An antibody Fv against a DUF2789 domain-containing protein

The binder covers a helix and its flanking loops on a DUF2789 domain-containing protein from Gammaproteobacteria, a surface that mixes glutamates with hydrophobic side chains. All structures and binding outcomes here are computed predictions, and none comes from an assay.

Target sequence: MLGDIEYNINELFKQLGLECSDEAVDTFIKANQLPEEVKLVEAPFWTEQQRAFLKEEYKLDAVWTGPIDELNSRLHSDNMQN

Starting design: VH: QVQLLESGAELARPGASVKLSCKASGYSFTLFEMQWVRQRPGQGLEWIGAIYVFNGDTRYSQKFKGKATLTADTSSSTASMQLSSLASEDSAVYYCARGWPAMDYWGQGTSVTVSS VL: DIQMTQSPSSLSASLGGKVTITCKANQDIRKILAWYQHKPGKGPRLLIYYASRLGSGISSRFSGSGSGRDYSFSISNLEPEDAATYYCLQFLDPPSTFGGGTKLEIK

Here is the predicted structure of the unmutated complex.
Amino acid sequence: MLGDIEYNINELFKQLGLECSDEAVDTFIKANQLPEEVKLVEAPFWTEQQRAFLKEEYKLDAVWTGPIDELNSRLHSDNMQN
Amino acid sequence: QVQLLESGAELARPGASVKLSCKASGYSFTLFEMQWVRQRPGQGLEWIGAIYVFNGDTRYSQKFKGKATLTADTSSSTASMQLSSLASEDSAVYYCARGWPAMDYWGQGTSVTVSS
Amino acid sequence: DIQMTQSPSSLSASLGGKVTITCKANQDIRKILAWYQHKPGKGPRLLIYYASRLGSGISSRFSGSGSGRDYSFSISNLEPEDAATYYCLQFLDPPSTFGGGTKLEIK
């Protein structure tokens, strides 16, 4: 069962303790765009627990690696417009 | 339209507590943080703290730990700040502001006056 | 805590002119800086965030720049409504901290 289900960005938000509907995800990303110089894990809006989760799951090449890459890309999308 | 409507002016004696409210409208209340800032007479702006409305998690400036307590009530779309053990130094205008982490919409401010 | 040194503390300028205000942080803040306009009796208004991005509905007469520790904010083609106090805010690390403010008078 779990091996057949791809983890997505909505489930990532749920694991982070954030409201995880499509609207909530889109609103968060639009409101919290990061400058090019700030990596996802360095962002000011993470709690220590959230930051630790992101670092650990990415380092371990876990099922969350894809959603974390998507979140990082989408949080930097405004930089690509120039 | 996003609107933050703050409660009316407060007059209090030293040692008392007051609870300031900030009613939000025009957006989904649980999707944003609510932050609080003050301005003492003749001074600049000071950040107090923030609450993530969805789960109630709070962050405080060290200066305001034990002084300010932030809460939110999703059923009334209202964020609140309680100020305890009031002293004359707590006389200020207090603002609520929506944002994560930048503050993009602000209330009009609530004046708190502490006098004997 | 990150300290923000804002200058000047006050200035006067003529209609149609240009002013520049600076903020210096005591450490690198990675462009995690905003600029606010504050008028008596009203809440502050967000003008610029991430050092250079315009807030929603904000005139391009307002601009910001900078990196590292050194940031600038400018208002061009000054209008009477620009008379206000202006603040920078770093929001990289809690507690978020404001600069001391700059009071702008229009003559």

Numbering is sequential along each chain. Binder residues are marked VH or VL, and unmarked residues belong to the target. Each round mutates the best design so far, called the reference.

Were the binder to carry VL p.Tyr50Gln and VL p.Arg53His, how would it fare? Likely worse than the starting design, which remains the reference. There, VL Tyr50 lies against the target's Gln33, Leu34 and Pro35, and VL Arg53 hydrogen-bonds to Asn79. The variant cannot be placed reliably, so its contacts are unknown, though losing a broad ring and a long hydrogen-bond donor could both hurt.

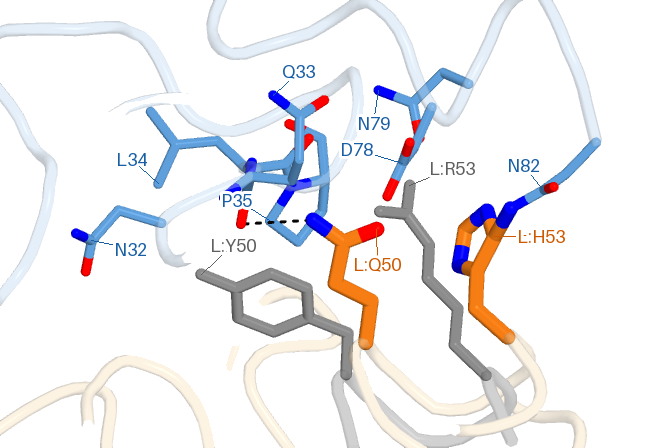
VL p.Tyr50Gln and VL p.Arg53His near target Gln33, Leu34, Pro35 and Asn79, with old side chains gray, new ones orange and target residues blue. The close-ups each come from a single predicted structure, whose polar contacts are dashed; a bond that most other predictions lack is treated as absent in the text.

How does a variant with VH p.Tyr52Leu and VH p.Phe54Trp bind? It is predicted to bind far more weakly, and the reference stands. VH Tyr52 touches Leu18 and hydrogen-bonds to the Glu19 backbone, while VH Phe54 covers Gly17 through Glu19. No dependable binding geometry emerges for the variant. Leucine lacks tyrosine's hydroxyl, and tryptophan may crowd the loop.

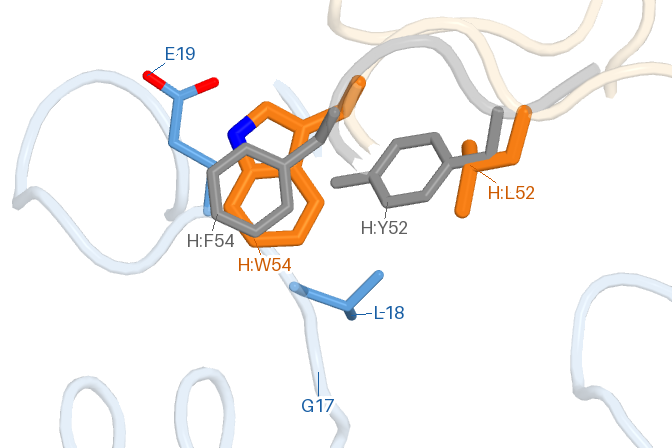
VH p.Tyr52Leu and VH p.Phe54Trp beside target Gly17, Leu18 and Glu19.

How would you rate VL p.Arg30Lys with VL p.Ser96Trp? Beneficial, most likely, and both are carried forward. VL Lys30 preserves the salt bridge to Glu42. VL Trp96 reaches Pro44, where serine had no lasting contact, although VH Phe54 loses Gly17. Aromatic faces sit well against proline rings, which may explain the gain.

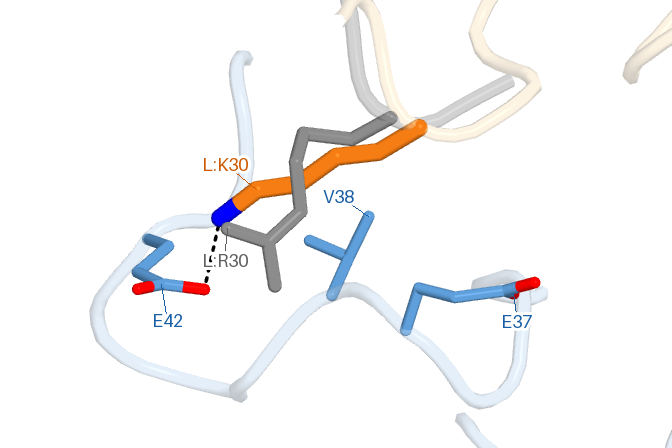
VL p.Arg30Lys with target Glu37, Val38 and Glu42.

Is a variant with VH p.Ser28Glu and VH p.Tyr52Gly the better binder? No, it is predicted worse and is dropped. VH Ser28 only grazes Glu23, and glutamate finds no steady partner. VH Gly52 gives up both the Leu18 contact and the Glu19 backbone hydrogen bond, probably the main cost. Nearby, VH Phe54 regains Gly17 while VH Leu31 loses Glu23.

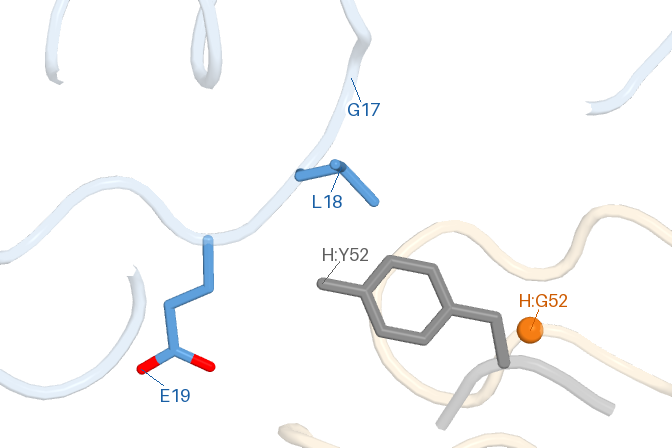
VH p.Tyr52Gly with target Gly17, Leu18 and Glu19.

Were the binder to carry VH p.Leu31Phe and VH p.Pro101Ala, how would it compare? Likely better, so this becomes the reference. VH Phe31 meets Glu19, Glu23, Ala24 and Thr27 just as leucine does, and VH Ala101 keeps proline's contact with Pro44. Unchanged partners leave the gain unexplained, though phenylalanine may cover the helix more fully.

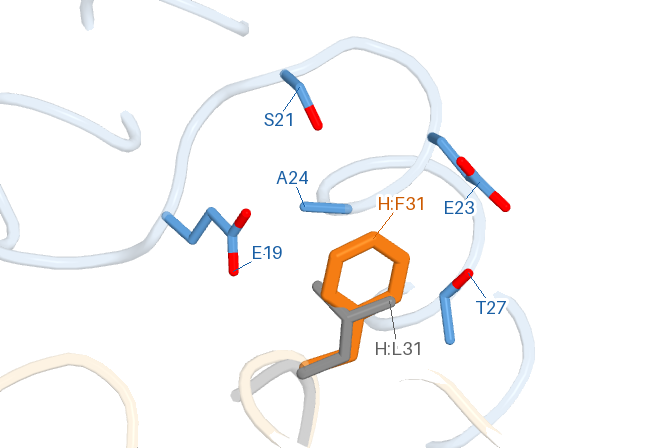
VH p.Leu31Phe among target Glu19, Glu23, Ala24 and Thr27.

How does binding change with VH p.Ser28Val, VH p.Ala102Gln and VL p.Tyr50Leu? It is predicted to tighten, and all three are kept. Neither VH position holds a steady target contact before or after. VL Leu50 retains Gln33, Leu34 and Pro35, and VL Lys31 now also reaches Pro35. A closer fit around that proline is plausible, but no single mutation can be credited.

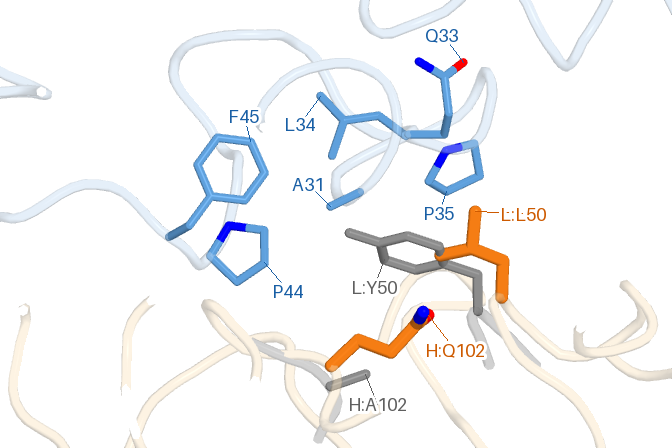
VL p.Tyr50Leu and VH p.Ala102Gln with target Gln33, Leu34, Pro35, Pro44 and Phe45.

How do VH p.Thr30Val, VH p.Asn55Tyr and VL p.Phe91Leu rate together? Very harmful, most likely, so none is kept. Valine resembles threonine in shape but has no hydroxyl, and the hydrogen bond from VH position 30 to Glu19 disappears. VH Tyr55 sits more firmly on Gly17 than asparagine does, while VL position 91 still only brushes Pro44. VH Phe54 also loses Leu18 and VH Ala101 loses Pro44, so the losses apparently outweigh the added packing.

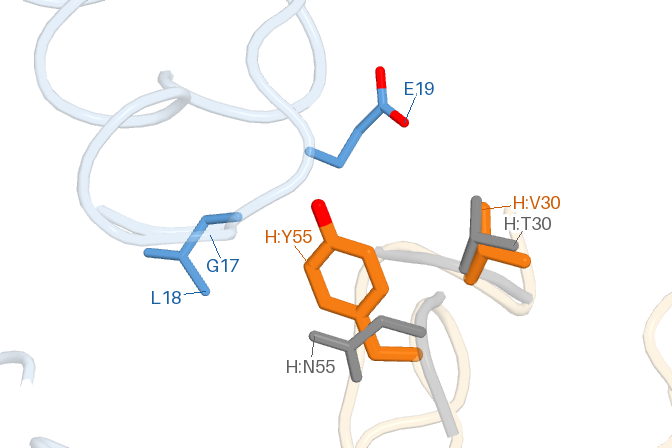
VH p.Asn55Tyr and VH p.Thr30Val around target Gly17, Leu18 and Glu19.

Do VH p.Ala101Glu, VL p.Lys30Gln and VL p.Trp96Val make a better binder? No, it is predicted far worse, and the reference stays. VH Ala101 and VL Trp96 both rest on Pro44 in the reference, and VL Lys30 touches Val38 and pairs with Glu42. The variant's placement is too uncertain to read contacts from. Possible costs include a carboxylate beside a nonpolar patch, a missing aromatic face and a lost charge pair.

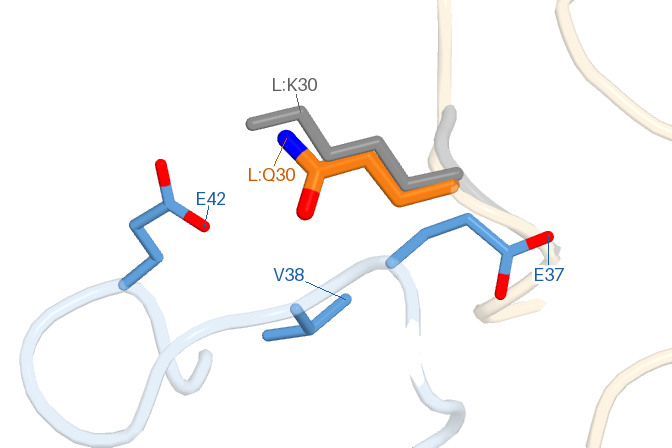
VL p.Lys30Gln, laid onto the earlier design's pose, with target Glu37, Val38 and Glu42.

Were the binder given VH p.Phe31Leu and VL p.Leu50Lys, how would it fare? Likely far worse, and both are discarded. VH Leu31 keeps Ala24 and Thr27 but lets go of Glu19 and Glu23. VL Lys50 still spans Gln33 through Pro35, yet its charge may be costly to bury there. The contact between VH Ala101 and Pro44 also goes, as does the hydrogen bond from VL Arg53 to Asn79.

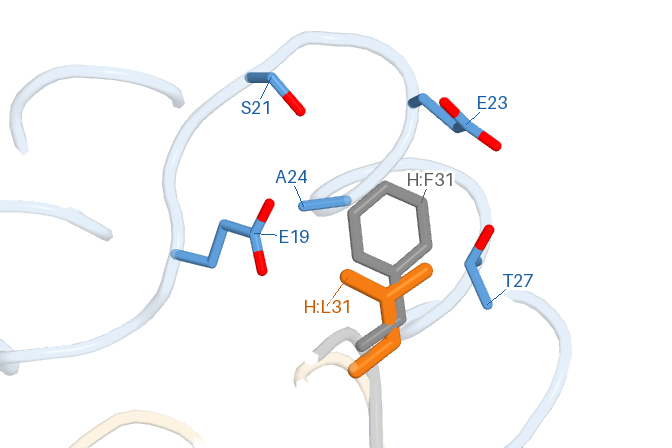
VH p.Phe31Leu with target Glu19, Glu23, Ala24 and Thr27.

How does a variant with VH p.Ala101Ile, VL p.Lys31Val and VL p.Arg53Gly bind? It is predicted to bind more weakly, leaving the reference unchanged. VH Ile101 touches Phe45 as well as Pro44, but VL Trp96 loses Pro44, perhaps through crowding. VL Val31 keeps Pro35 while forfeiting the Glu37 salt bridge, and VL Gly53 loses the Asn79 hydrogen bond. The added hydrophobic contact seems too little to repay these losses.

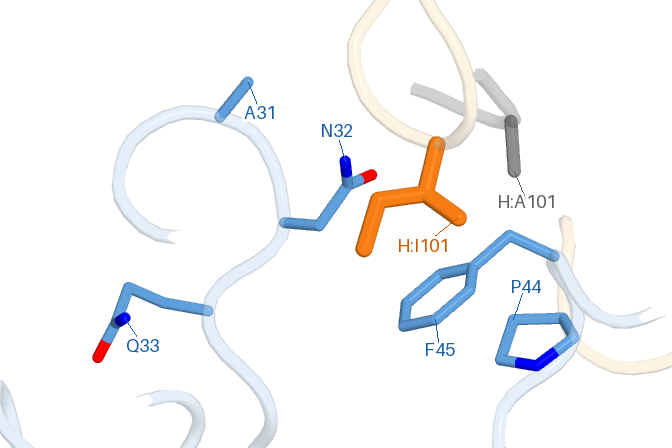
VH p.Ala101Ile near target Asn32, Pro44 and Phe45.

How would you rate VL p.Lys30Thr, VL p.Ile32Leu and VL p.Phe91Ile? Neutral, most likely, so the reference is retained. VL Thr30 trades Val38 and the Glu42 salt bridge for a contact with Glu37. VL Leu32 adds Pro44 to Pro35 and Val38, and VL position 91 stays at the fringe of Pro44. Either that salt bridge is worth little or the new packing offsets it.

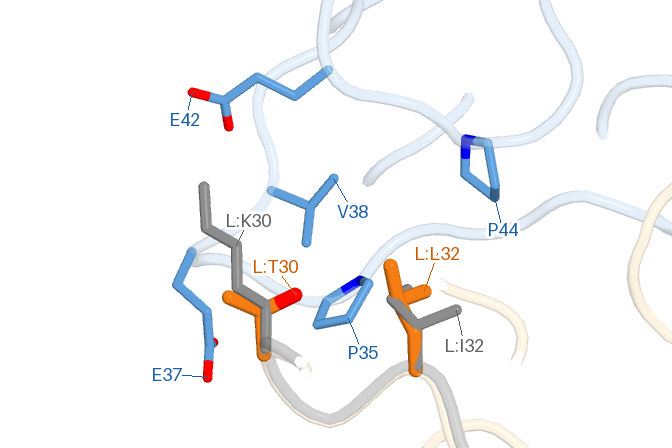
VL p.Ile32Leu and VL p.Lys30Thr with target Pro35, Glu37, Val38, Glu42 and Pro44.

Is the binder better with VH p.Phe31Asp, VH p.Trp100Tyr and VL p.Leu92Arg? No, it is predicted far worse and is set aside. VH Asp31 still touches Ala24 and Thr27 but brings a negative charge close to Glu19 and Glu23, which probably repel it. VH Tyr100 keeps Phe28 and Asn32 while exchanging Leu18 for Phe45. VL position 92 skims Glu42 and Pro44 either way. Elsewhere, VL Arg53 gains Asp78 and VH Ala101 loses Pro44.

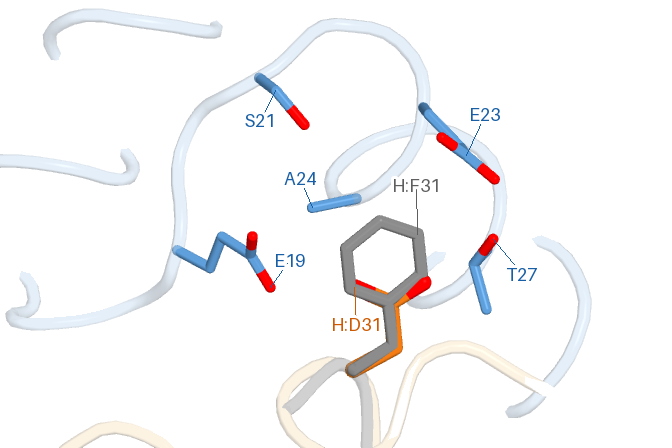
VH p.Phe31Asp among target Glu19, Glu23, Ala24 and Thr27.

Were the binder to carry VL p.Lys30Ile, VL p.Leu50Tyr and VL p.Leu92Arg, how would it do? Likely better, and all three enter the reference. VL Ile30 leaves Val38 and lies against Glu42 without a salt bridge, VL Tyr50 narrows its contacts to Pro35, and VL Arg92 only grazes Pro44. The benefit may be indirect, since VL Arg53 gains hydrogen bonds to the Gln33 and Leu34 backbone and VL Ile32 reaches Pro44. This comes despite VL Lys31 and VL Ile32 losing Pro35, and VH Phe54 losing Leu18.

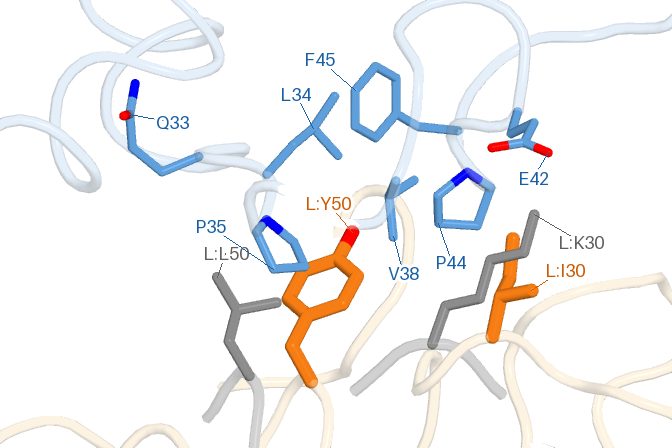
VL p.Leu50Tyr and VL p.Lys30Ile with target Gln33, Leu34, Pro35, Val38 and Glu42.

How does binding respond to VH p.Val28Asn and VL p.Phe91Met? It is predicted to weaken, so neither is adopted. VH Asn28 hydrogen-bonds to Glu23, where valine has no partner, but VL Phe91 by now sits against Pro44 and methionine hardly reaches it. VH Ala101 swaps Pro44 for a backbone hydrogen bond to Asn32, and VL Arg53 loses its bond to Gln33. The looser hold on Pro44 may matter more than the gains, which include VH Phe54 on Leu18 and VH Trp100 on Phe45.

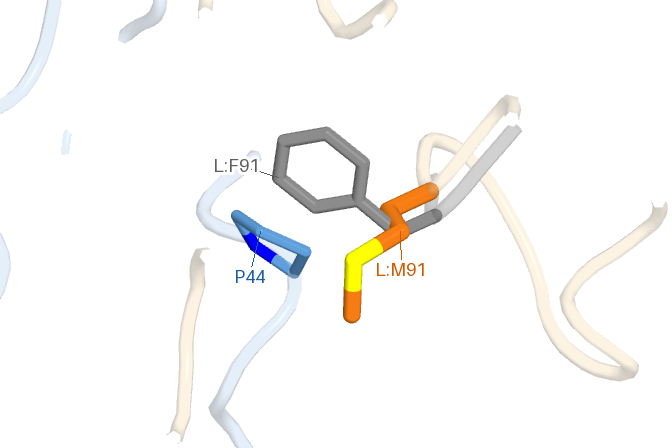
VL p.Phe91Met beside target Pro44.

How do VH p.Phe31Leu and VH p.Tyr52Pro rate? Harmful, most likely, and the reference holds. VH Leu31 keeps phenylalanine's partners this time, whereas VH Pro52 loses Leu18 and the Glu19 backbone hydrogen bond. VH Phe54 picks up Leu18, apparently without making up for the tyrosine.

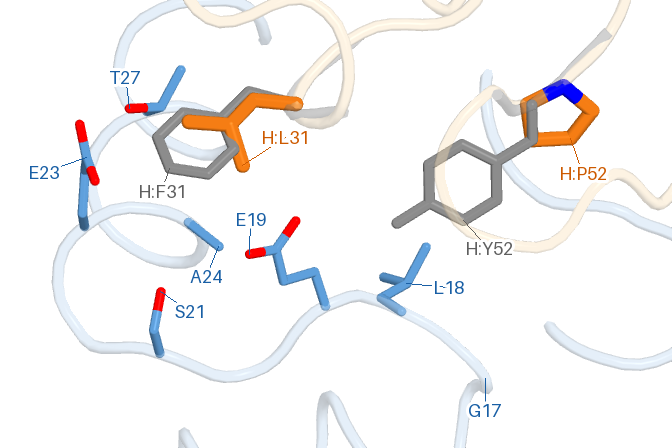
VH p.Phe31Leu and VH p.Tyr52Pro with target Leu18, Glu19, Glu23, Ala24 and Thr27.

The best design is the one from round thirteen, predicted to bind far better than the start. It carries p.Ser28Val, p.Leu31Phe, p.Pro101Ala and p.Ala102Gln in VH, and p.Arg30Ile, p.Leu92Arg and p.Ser96Trp in VL, with VL position 50 back at tyrosine.

Final design: VH: QVQLLESGAELARPGASVKLSCKASGYVFTFFEMQWVRQRPGQGLEWIGAIYVFNGDTRYSQKFKGKATLTADTSSSTASMQLSSLASEDSAVYYCARGWAQMDYWGQGTSVTVSS VL: DIQMTQSPSSLSASLGGKVTITCKANQDIIKILAWYQHKPGKGPRLLIYYASRLGSGISSRFSGSGSGRDYSFSISNLEPEDAATYYCLQFRDPPWTFGGGTKLEIK

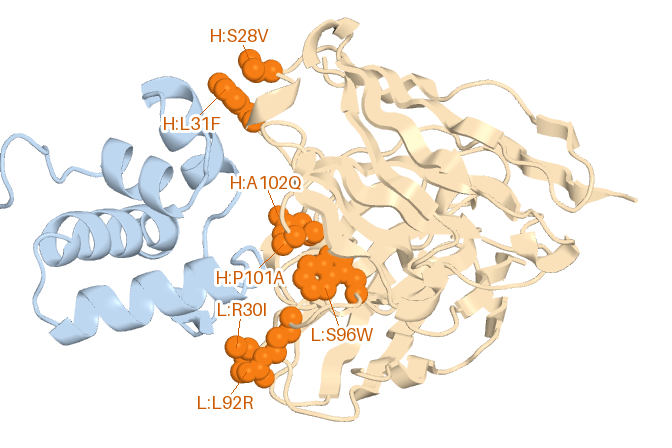
The final complex, with the target pale blue, the binder pale orange and side chains that differ from the start as orange spheres.

Because every round combines mutations, the preferences of single positions are inferences. On the target's helix and the loop before it, the predictions favor aromatic side chains: VH Phe31 over Glu23, Ala24 and Thr27, the never-varied VH Phe32 on Thr27 and Ala31, and VH Trp100 against Leu18, Phe28 and Asn32. They also favor hydroxyls at VH Thr30 and VH Tyr52 to hold Glu19.

Across the rest of the site, they favor tyrosine or leucine at VL position 50 against Pro35, a positive VL Lys31 for Glu37, and the long donor VL Arg53 for Asn79 and the Gln33 and Leu34 backbone. Pro44 is best surrounded by a small VH Ala101, aliphatic VL Ile32, and aromatic VL Phe91 and VL Trp96, while the Glu42 salt bridge appears dispensable. The predictions argue against acidic residues at VH positions 31 and 101, glutamine or lysine at VL position 50, and any of the tested replacements for VH Tyr52.